Binding a helical surface of an aldolase with a nanobody

How can a binder grip a mostly helical surface where alanines, glycines and serines offer little side chain to hold, and charged residues lie close by? This site belongs to the bifunctional 4-hydroxy-2-oxoglutarate aldolase/2-dehydro-3-deoxy-phosphogluconate aldolase of a Chloroflexota bacterium. All structures and binding outcomes here are computer predictions, not measurements.

Target: MTEEIAAERLVAIVRTRDPELAVPLAEAIVNGGISSIEVALTTPKALETIAELVSRFAHRVLVGAGTVRNASDAGSAIAAGARFLVSPDFDESVLDSARSAQIPYVPGALTPSEVGRILAAGIVLIKIFPAVRLGPGYLHDLLGPFPQLRPIPTGGIDFLNAADFLKAGAVALGVGSALTNGTGRSGLAGVTARTKRLKRLLAKVDGR

Starting nanobody: EVQLVESGGGLVQAGGSLRLSCVASGIIIERNQIAWYRQPPGNERDWVATIKLEFTAYADSVKGRFTVSRDNAKNTLYLQMNSLEPEDTATYYCWDTGSRIWGQGTLVTVSS

Numbering is sequential along each chain, not by an antibody scheme. Every change is in the nanobody, and each mutant is built from and compared with the reference, the best design so far.

1. CDR2 Leu53 rests on target Ala101, and Ala59 on target Glu48. Does glycine in place of Leu53, with proline in place of Ala59, sacrifice predicted binding strength? Yes, strength is sacrificed. Pro59 still meets Glu48, while Gly53 has no lasting contact. Proline's backbone constraint may be the cost, but the changes are not separated.

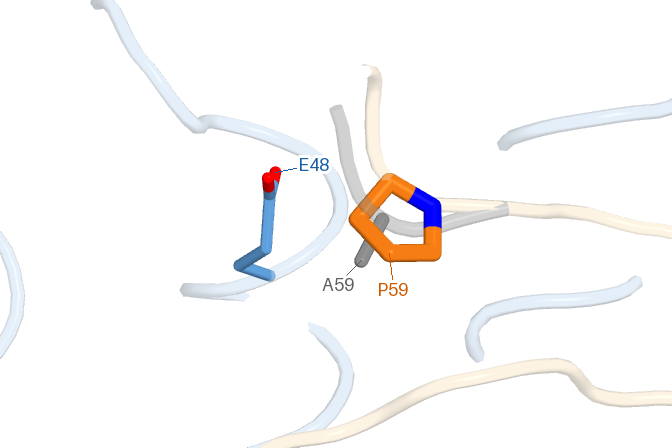
Proline in place of Ala59 near target Glu48, with the old side chain gray, the new one orange and target residues blue. Each close-up shows one of several predicted models, with close polar atoms joined by dashes; the discussion ignores those that don't recur across predictions.

2. In CDR2, Thr50 lies against target Ala79, and Phe55 covers target Gly75, Ile78, Ala79 and Ser97. With isoleucine in place of both, is the mutant predicted to bind more tightly than the reference? No, far less tightly. No reliable pose emerges. Losing a hydroxyl or a flat ring could each be responsible.

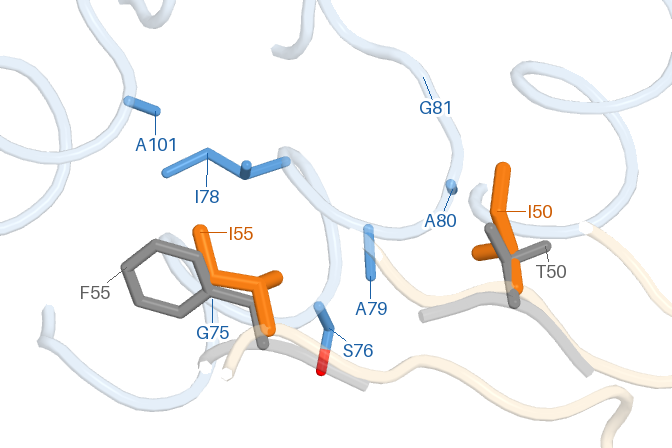
Isoleucine in place of Thr50 and Phe55, overlaid on the reference pose near target Gly75, Ile78 and Ala79.

3. CDR1 Arg31 grazes target Gln102, and CDR3 Arg100 hydrogen-bonds to the backbone of target Ser55. How should alanine in place of Arg31, with lysine in place of Arg100, rank in predicted binding? Far below the reference. The model cannot place this mutant confidently, and the few original contacts do not explain so large a drop.

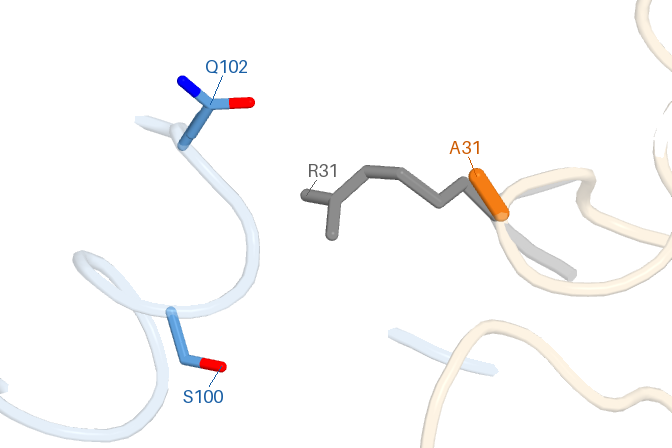
Alanine in place of Arg31, overlaid on the reference pose near target Ser100 and Gln102.

4. Between Leu53 on target Ala101 and Phe55 on the patch around target Ile78, Glu54 hydrogen-bonds to target Ser100. Do glutamine, glycine and proline in place of Leu53, Glu54 and Phe55, respectively, sacrifice predicted strength? Yes, heavily. The pose becomes uncertain, plausibly because three contacting side chains and the backbone preferences of CDR2 change together.

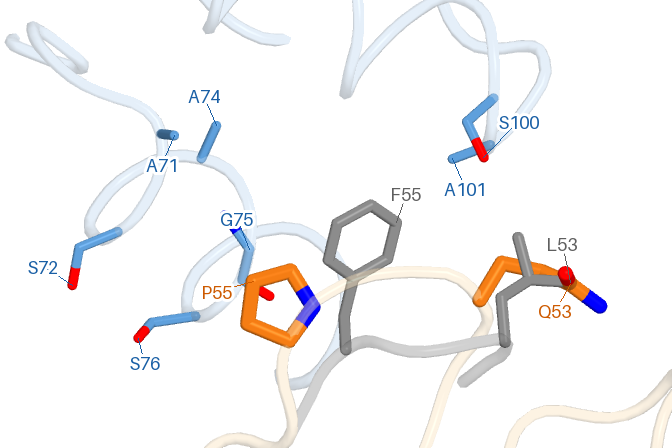
Glutamine in place of Leu53 and proline in place of Phe55, overlaid on the reference pose near target Gly75, Ser100 and Ala101.

5. Beside Phe55 and its patch, CDR2 Thr56 brushes target Gly75, Ser76 and Ala79. Does tyrosine in place of Phe55, with serine in place of Thr56, give tighter predicted binding? No, binding is less tight. Ser56 brushes the same residues, while Tyr55 keeps Gly75, Ile78 and Ala79 but loses Ser97. Its added hydroxyl may fit poorly, though Ser56 could contribute.

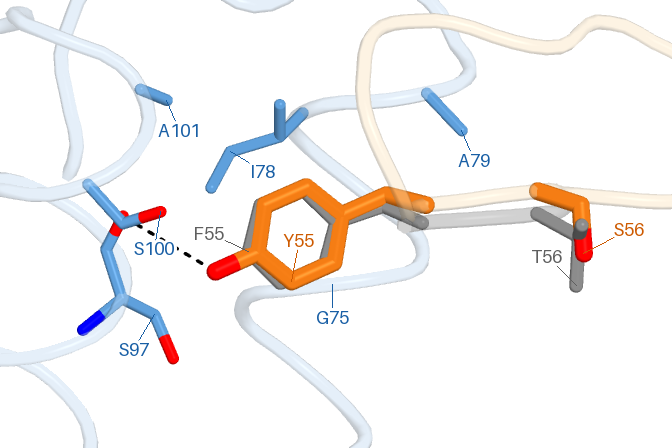
Tyrosine in place of Phe55 and serine in place of Thr56, near target Gly75, Ile78, Ala79 and Ser97.

6. CDR1 Gln33 skims target Ile78 through Gly81, a stretch that Phe55 and Thr56 also reach. Where should isoleucine in place of Gln33, tyrosine in place of Phe55 and phenylalanine in place of Thr56 rank in predicted binding? Far below the reference. There is no dependable pose. Two adjacent rings may crowd the helix, but all three changes are suspects.

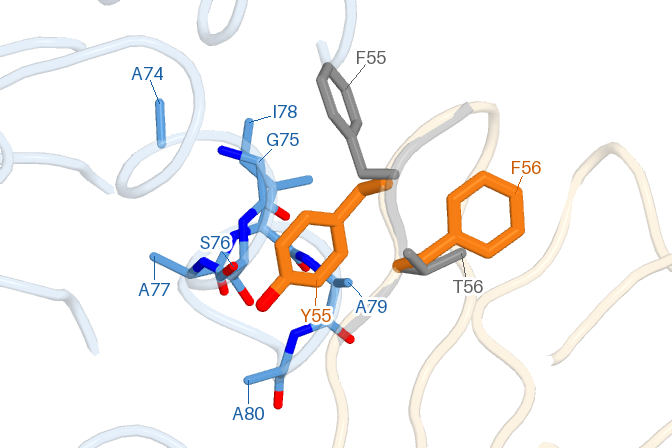
Tyrosine in place of Phe55 and phenylalanine in place of Thr56, overlaid on the reference pose along target Ala74 through Ala80.

7. Thr50 meets target Ala79, Glu54 bonds to target Ser100, and CDR2 Tyr58 just reaches target Leu47. Do alanine in place of Thr50, leucine in place of Glu54 and proline in place of Tyr58 sacrifice predicted strength? Yes, a great deal. The model settles on no pose. Leucine cannot make glutamate's hydrogen bond, and proline may distort the strand.

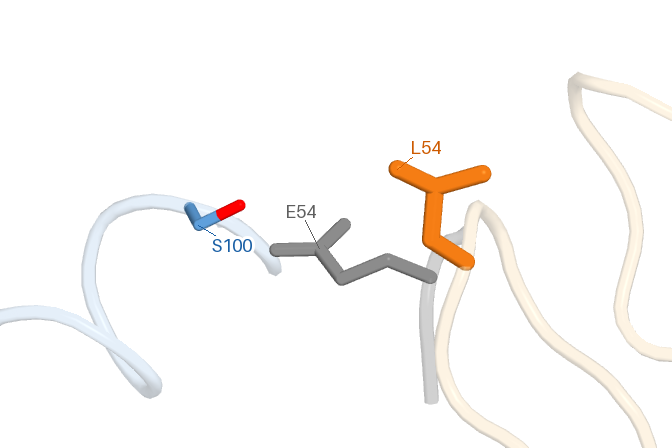
Leucine in place of Glu54, overlaid on the reference pose beside target Ser100.

8. Glu54 and Arg100 hydrogen-bond to target Ser100 and Ser55, respectively. With tyrosine in place of each, is tighter binding expected? No, much weaker binding is expected. With no trustworthy pose, a poor fit of either bulky ring is only a guess.

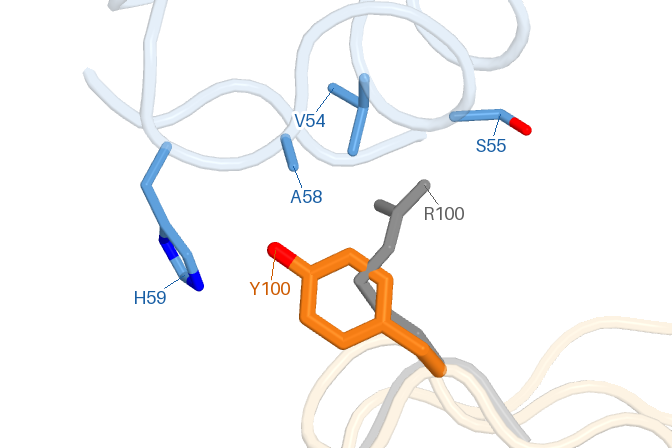
Tyrosine in place of Arg100, overlaid on the reference pose near target Val54, Ser55, Ala58 and His59.

9. In CDR2, Leu53 touches target Ala101, Thr56 skirts target Gly75, Ser76 and Ala79, and Ala57 sits against target Ser76. How should serine in place of Leu53, with valine in place of both Thr56 and Ala57, rank in predicted binding? Far below the reference. Its placement is unreliable. Branching at position 57 might push the nanobody off the helix, although that change is not tested alone.

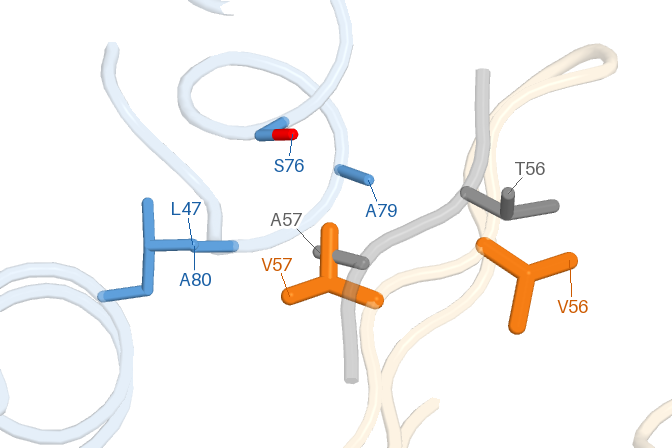
Valine in place of Thr56 and Ala57, near target Leu47, Ser76, Ala79 and Ala80.

10. Gln33 only skims target Ile78 through Gly81, and CDR3 Gly98 has no regular partner. Does arginine in place of Gln33, with aspartate in place of Gly98, sacrifice predicted strength? No, strength improves, and this mutant becomes the reference. Arg33 packs against target Gly81, while Asp98 remains without a stable contact. Ala57 gains target Ala80, and Leu53 loses target Ala101. Arginine's reach probably helps, though aspartate could act indirectly by restraining CDR3.

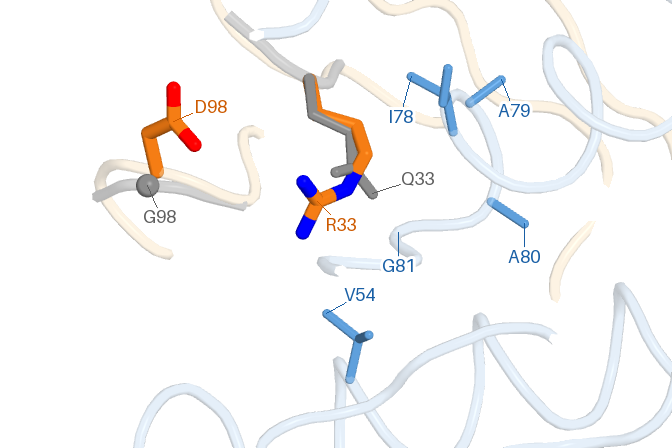
Arginine in place of Gln33 and aspartate in place of Gly98, with target Val54 and Ile78 through Gly81.

11. Thr50 still lies on target Ala79, and Arg100 bonds to the backbone of target Ser55. Does serine in place of Thr50, with aspartate in place of Arg100, give tighter predicted binding? Yes, far tighter, and both changes carry forward. Ser50 hydrogen-bonds to the Ala79 backbone, while Asp100 holds no lasting contact. Arg33 now packs on target Ala80 and bonds to its backbone, and framework Tyr37 bonds to the backbone of target Ala51. Shedding a methyl group or arginine's bulk may let the surfaces close in. Evidently the Arg100 bond is dispensable here.

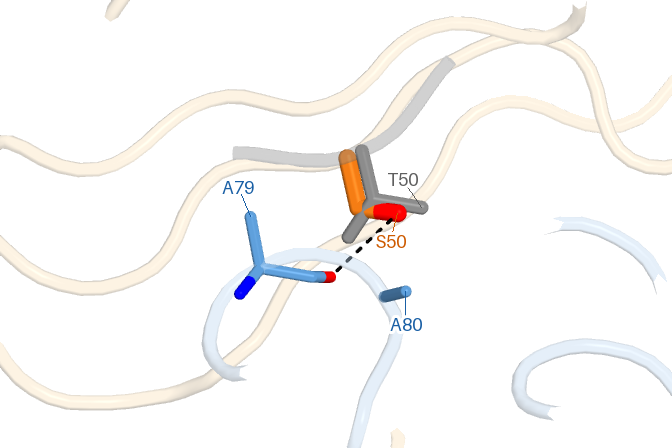
Serine in place of Thr50, beside target Ala79 and Ala80.

12. Arg33 now bonds to the backbone of target Ala79 and Ala80 and packs on Ala80 and Gly81, while Phe55 covers target Gly75, Ile78 and Ser97. How should tyrosine in place of Arg33, with leucine in place of Phe55, rank in predicted binding? Below the reference. The nanobody docks differently. Tyr33 meets target Ser35, His59, Arg60 and Leu62, bonding to the His59 backbone, and Leu55 meets target Leu62, Phe84, Pro104 and Leu125. The move suggests that one or both original side chains anchor the reference pose.

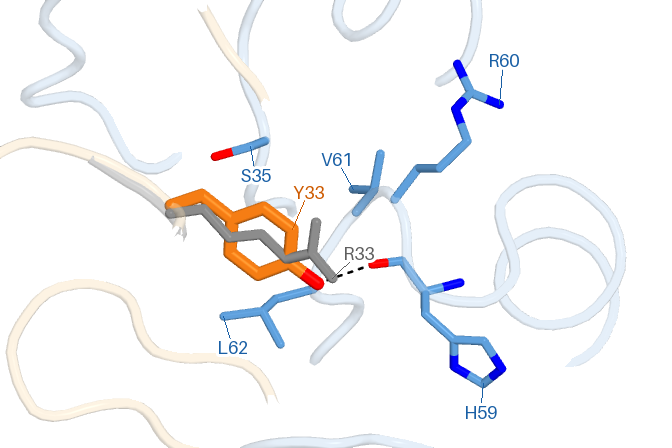
Tyrosine in place of Arg33 near target Ser35, His59, Arg60 and Leu62, with the reference nanobody overlaid on the mutant's pose.

13. Phe55 covers its patch, and Ala57 fits against target Ser76, Ala79 and Ala80. Does glycine in place of both sacrifice predicted strength? Yes, severely. No convincing pose is found, probably because glycine removes packing surface and loosens CDR2.

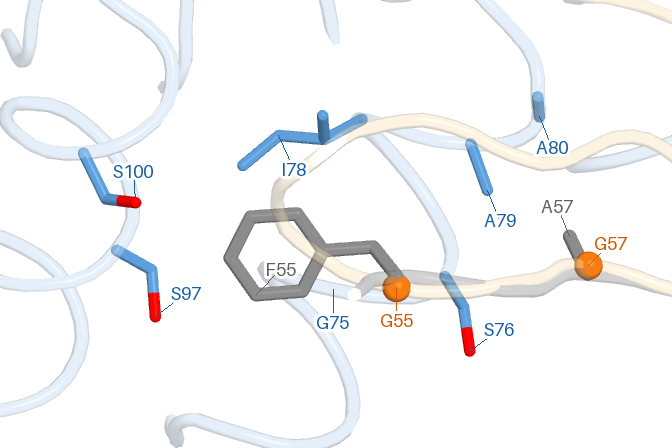
Glycine in place of Phe55 and Ala57, overlaid on the reference pose near target Gly75, Ser76, Ile78 and Ala79.

14. In the current reference, Leu53 again touches target Ala101, and Ala59 meets target Glu48. Does methionine in place of Leu53, with serine in place of Ala59, give tighter predicted binding? No, it is about as tight, so the reference stands. Met53 rests on target Ser100 instead, and Ser59 keeps Glu48. Both positions appear to tolerate conservative changes.

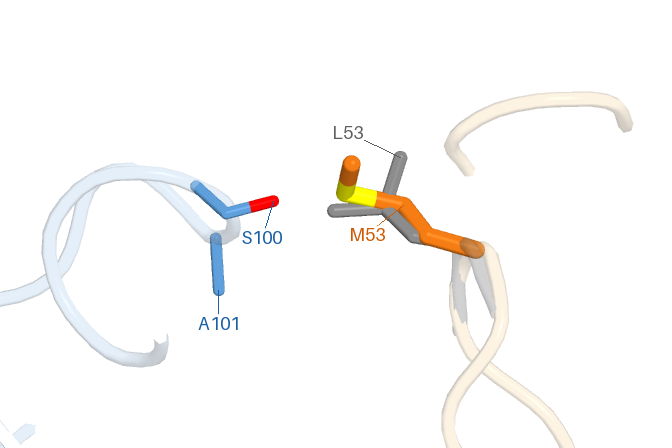
Methionine in place of Leu53, near target Ser100 and Ala101.

15. CDR1 Ile28 has no regular partner, Leu53 touches target Ala101, and CDR3 Thr97 grazes target His59. How should threonine in place of Ile28, glycine in place of Leu53 and glutamine in place of Thr97 rank in predicted binding? Above the reference, which this mutant replaces. Thr28 and Gly53 make no lasting contacts, but Gln97 packs on target Val54 and hydrogen-bonds to the backbone of target Gly81. Tyr37 adds packing on target Ala51, while Ala57 loses target Ala80. Framework Glu44 gains a salt bridge to target Arg56, though it also nears the like charge of target Glu52. Glutamine's longer reach is a likely, unproven contributor. Gly53 also appears in the first mutant, so the loss there may reflect Pro59 or the different background.

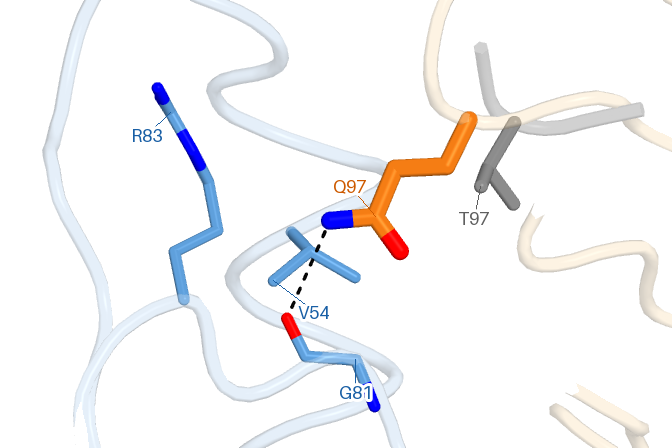
Glutamine in place of Thr97, near target Val54, Gly81 and Arg83.

16. Arg33 bonds to the backbone of target Ala79 and Ala80, and Ala57 sits against target Ser76 and Ala79. Does isoleucine in place of Arg33, with methionine in place of Ala57, sacrifice predicted strength? Yes, by a wide margin. Ile33 retains only packing on target Gly81. Met57 adds target Leu47, but framework Trp47 loses that contact, and Ala59 loses target Glu48. Isoleucine's side chain cannot donate hydrogen bonds, and methionine may wedge its neighbors away.

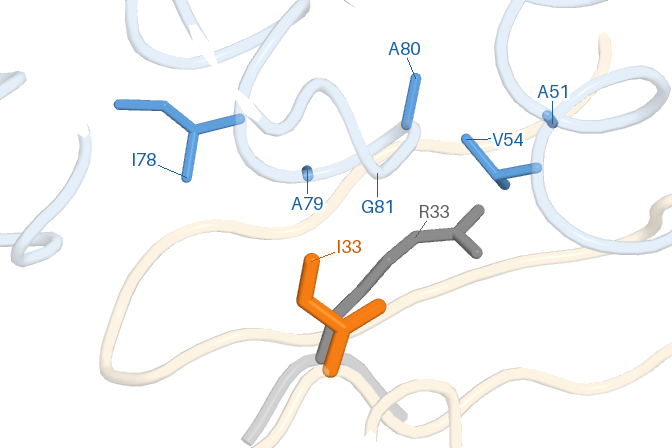
Isoleucine in place of Arg33, near target Ile78, Ala79, Ala80 and Gly81.

The best design is mutant 15, which has a confidently modelled interface and is predicted to bind far better than the start. It carries Thr28, Arg33, Ser50, Gly53, Gln97, Asp98 and Asp100.

Final nanobody: EVQLVESGGGLVQAGGSLRLSCVASGITIERNRIAWYRQPPGNERDWVASIKGEFTAYADSVKGRFTVSRDNAKNTLYLQMNSLEPEDTATYYCWDQDSDIWGQGTLVTVSS

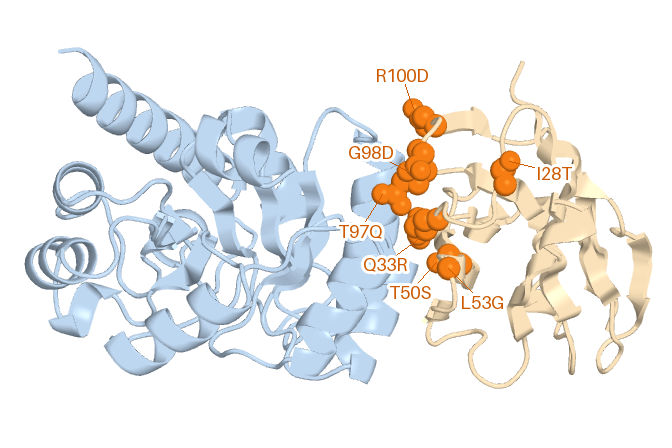
The whole final complex, with the target pale blue, the nanobody pale orange and side chains that differ from the start as orange spheres.

What does this target want? The predictions favor polar side chains that reach the backbone of target Ala79 through Gly81: a long donor in Arg33, a small hydroxyl in Ser50 and an amide in Gln97. Around them, they favor aromatic packing, with Phe55 over target Gly75, Ile78 and Ser97, Trp47 on target Leu47, Glu48 and Ala51, and Tyr37 on target Ala51 and Ser55. Small residues suit nanobody positions 57 and 59, while position 53 needs no side chain. Untested supporting contacts include Lys52 on target Ile78 and Ala101, and Trp95 on target Val54 and Ser55.

The predictions disfavor replacing Phe55, putting nonpolar residues at 33 or 50, enlarging Ala57 and introducing proline into CDR2. Every mutant combines changes, so these preferences remain inferences from combinations.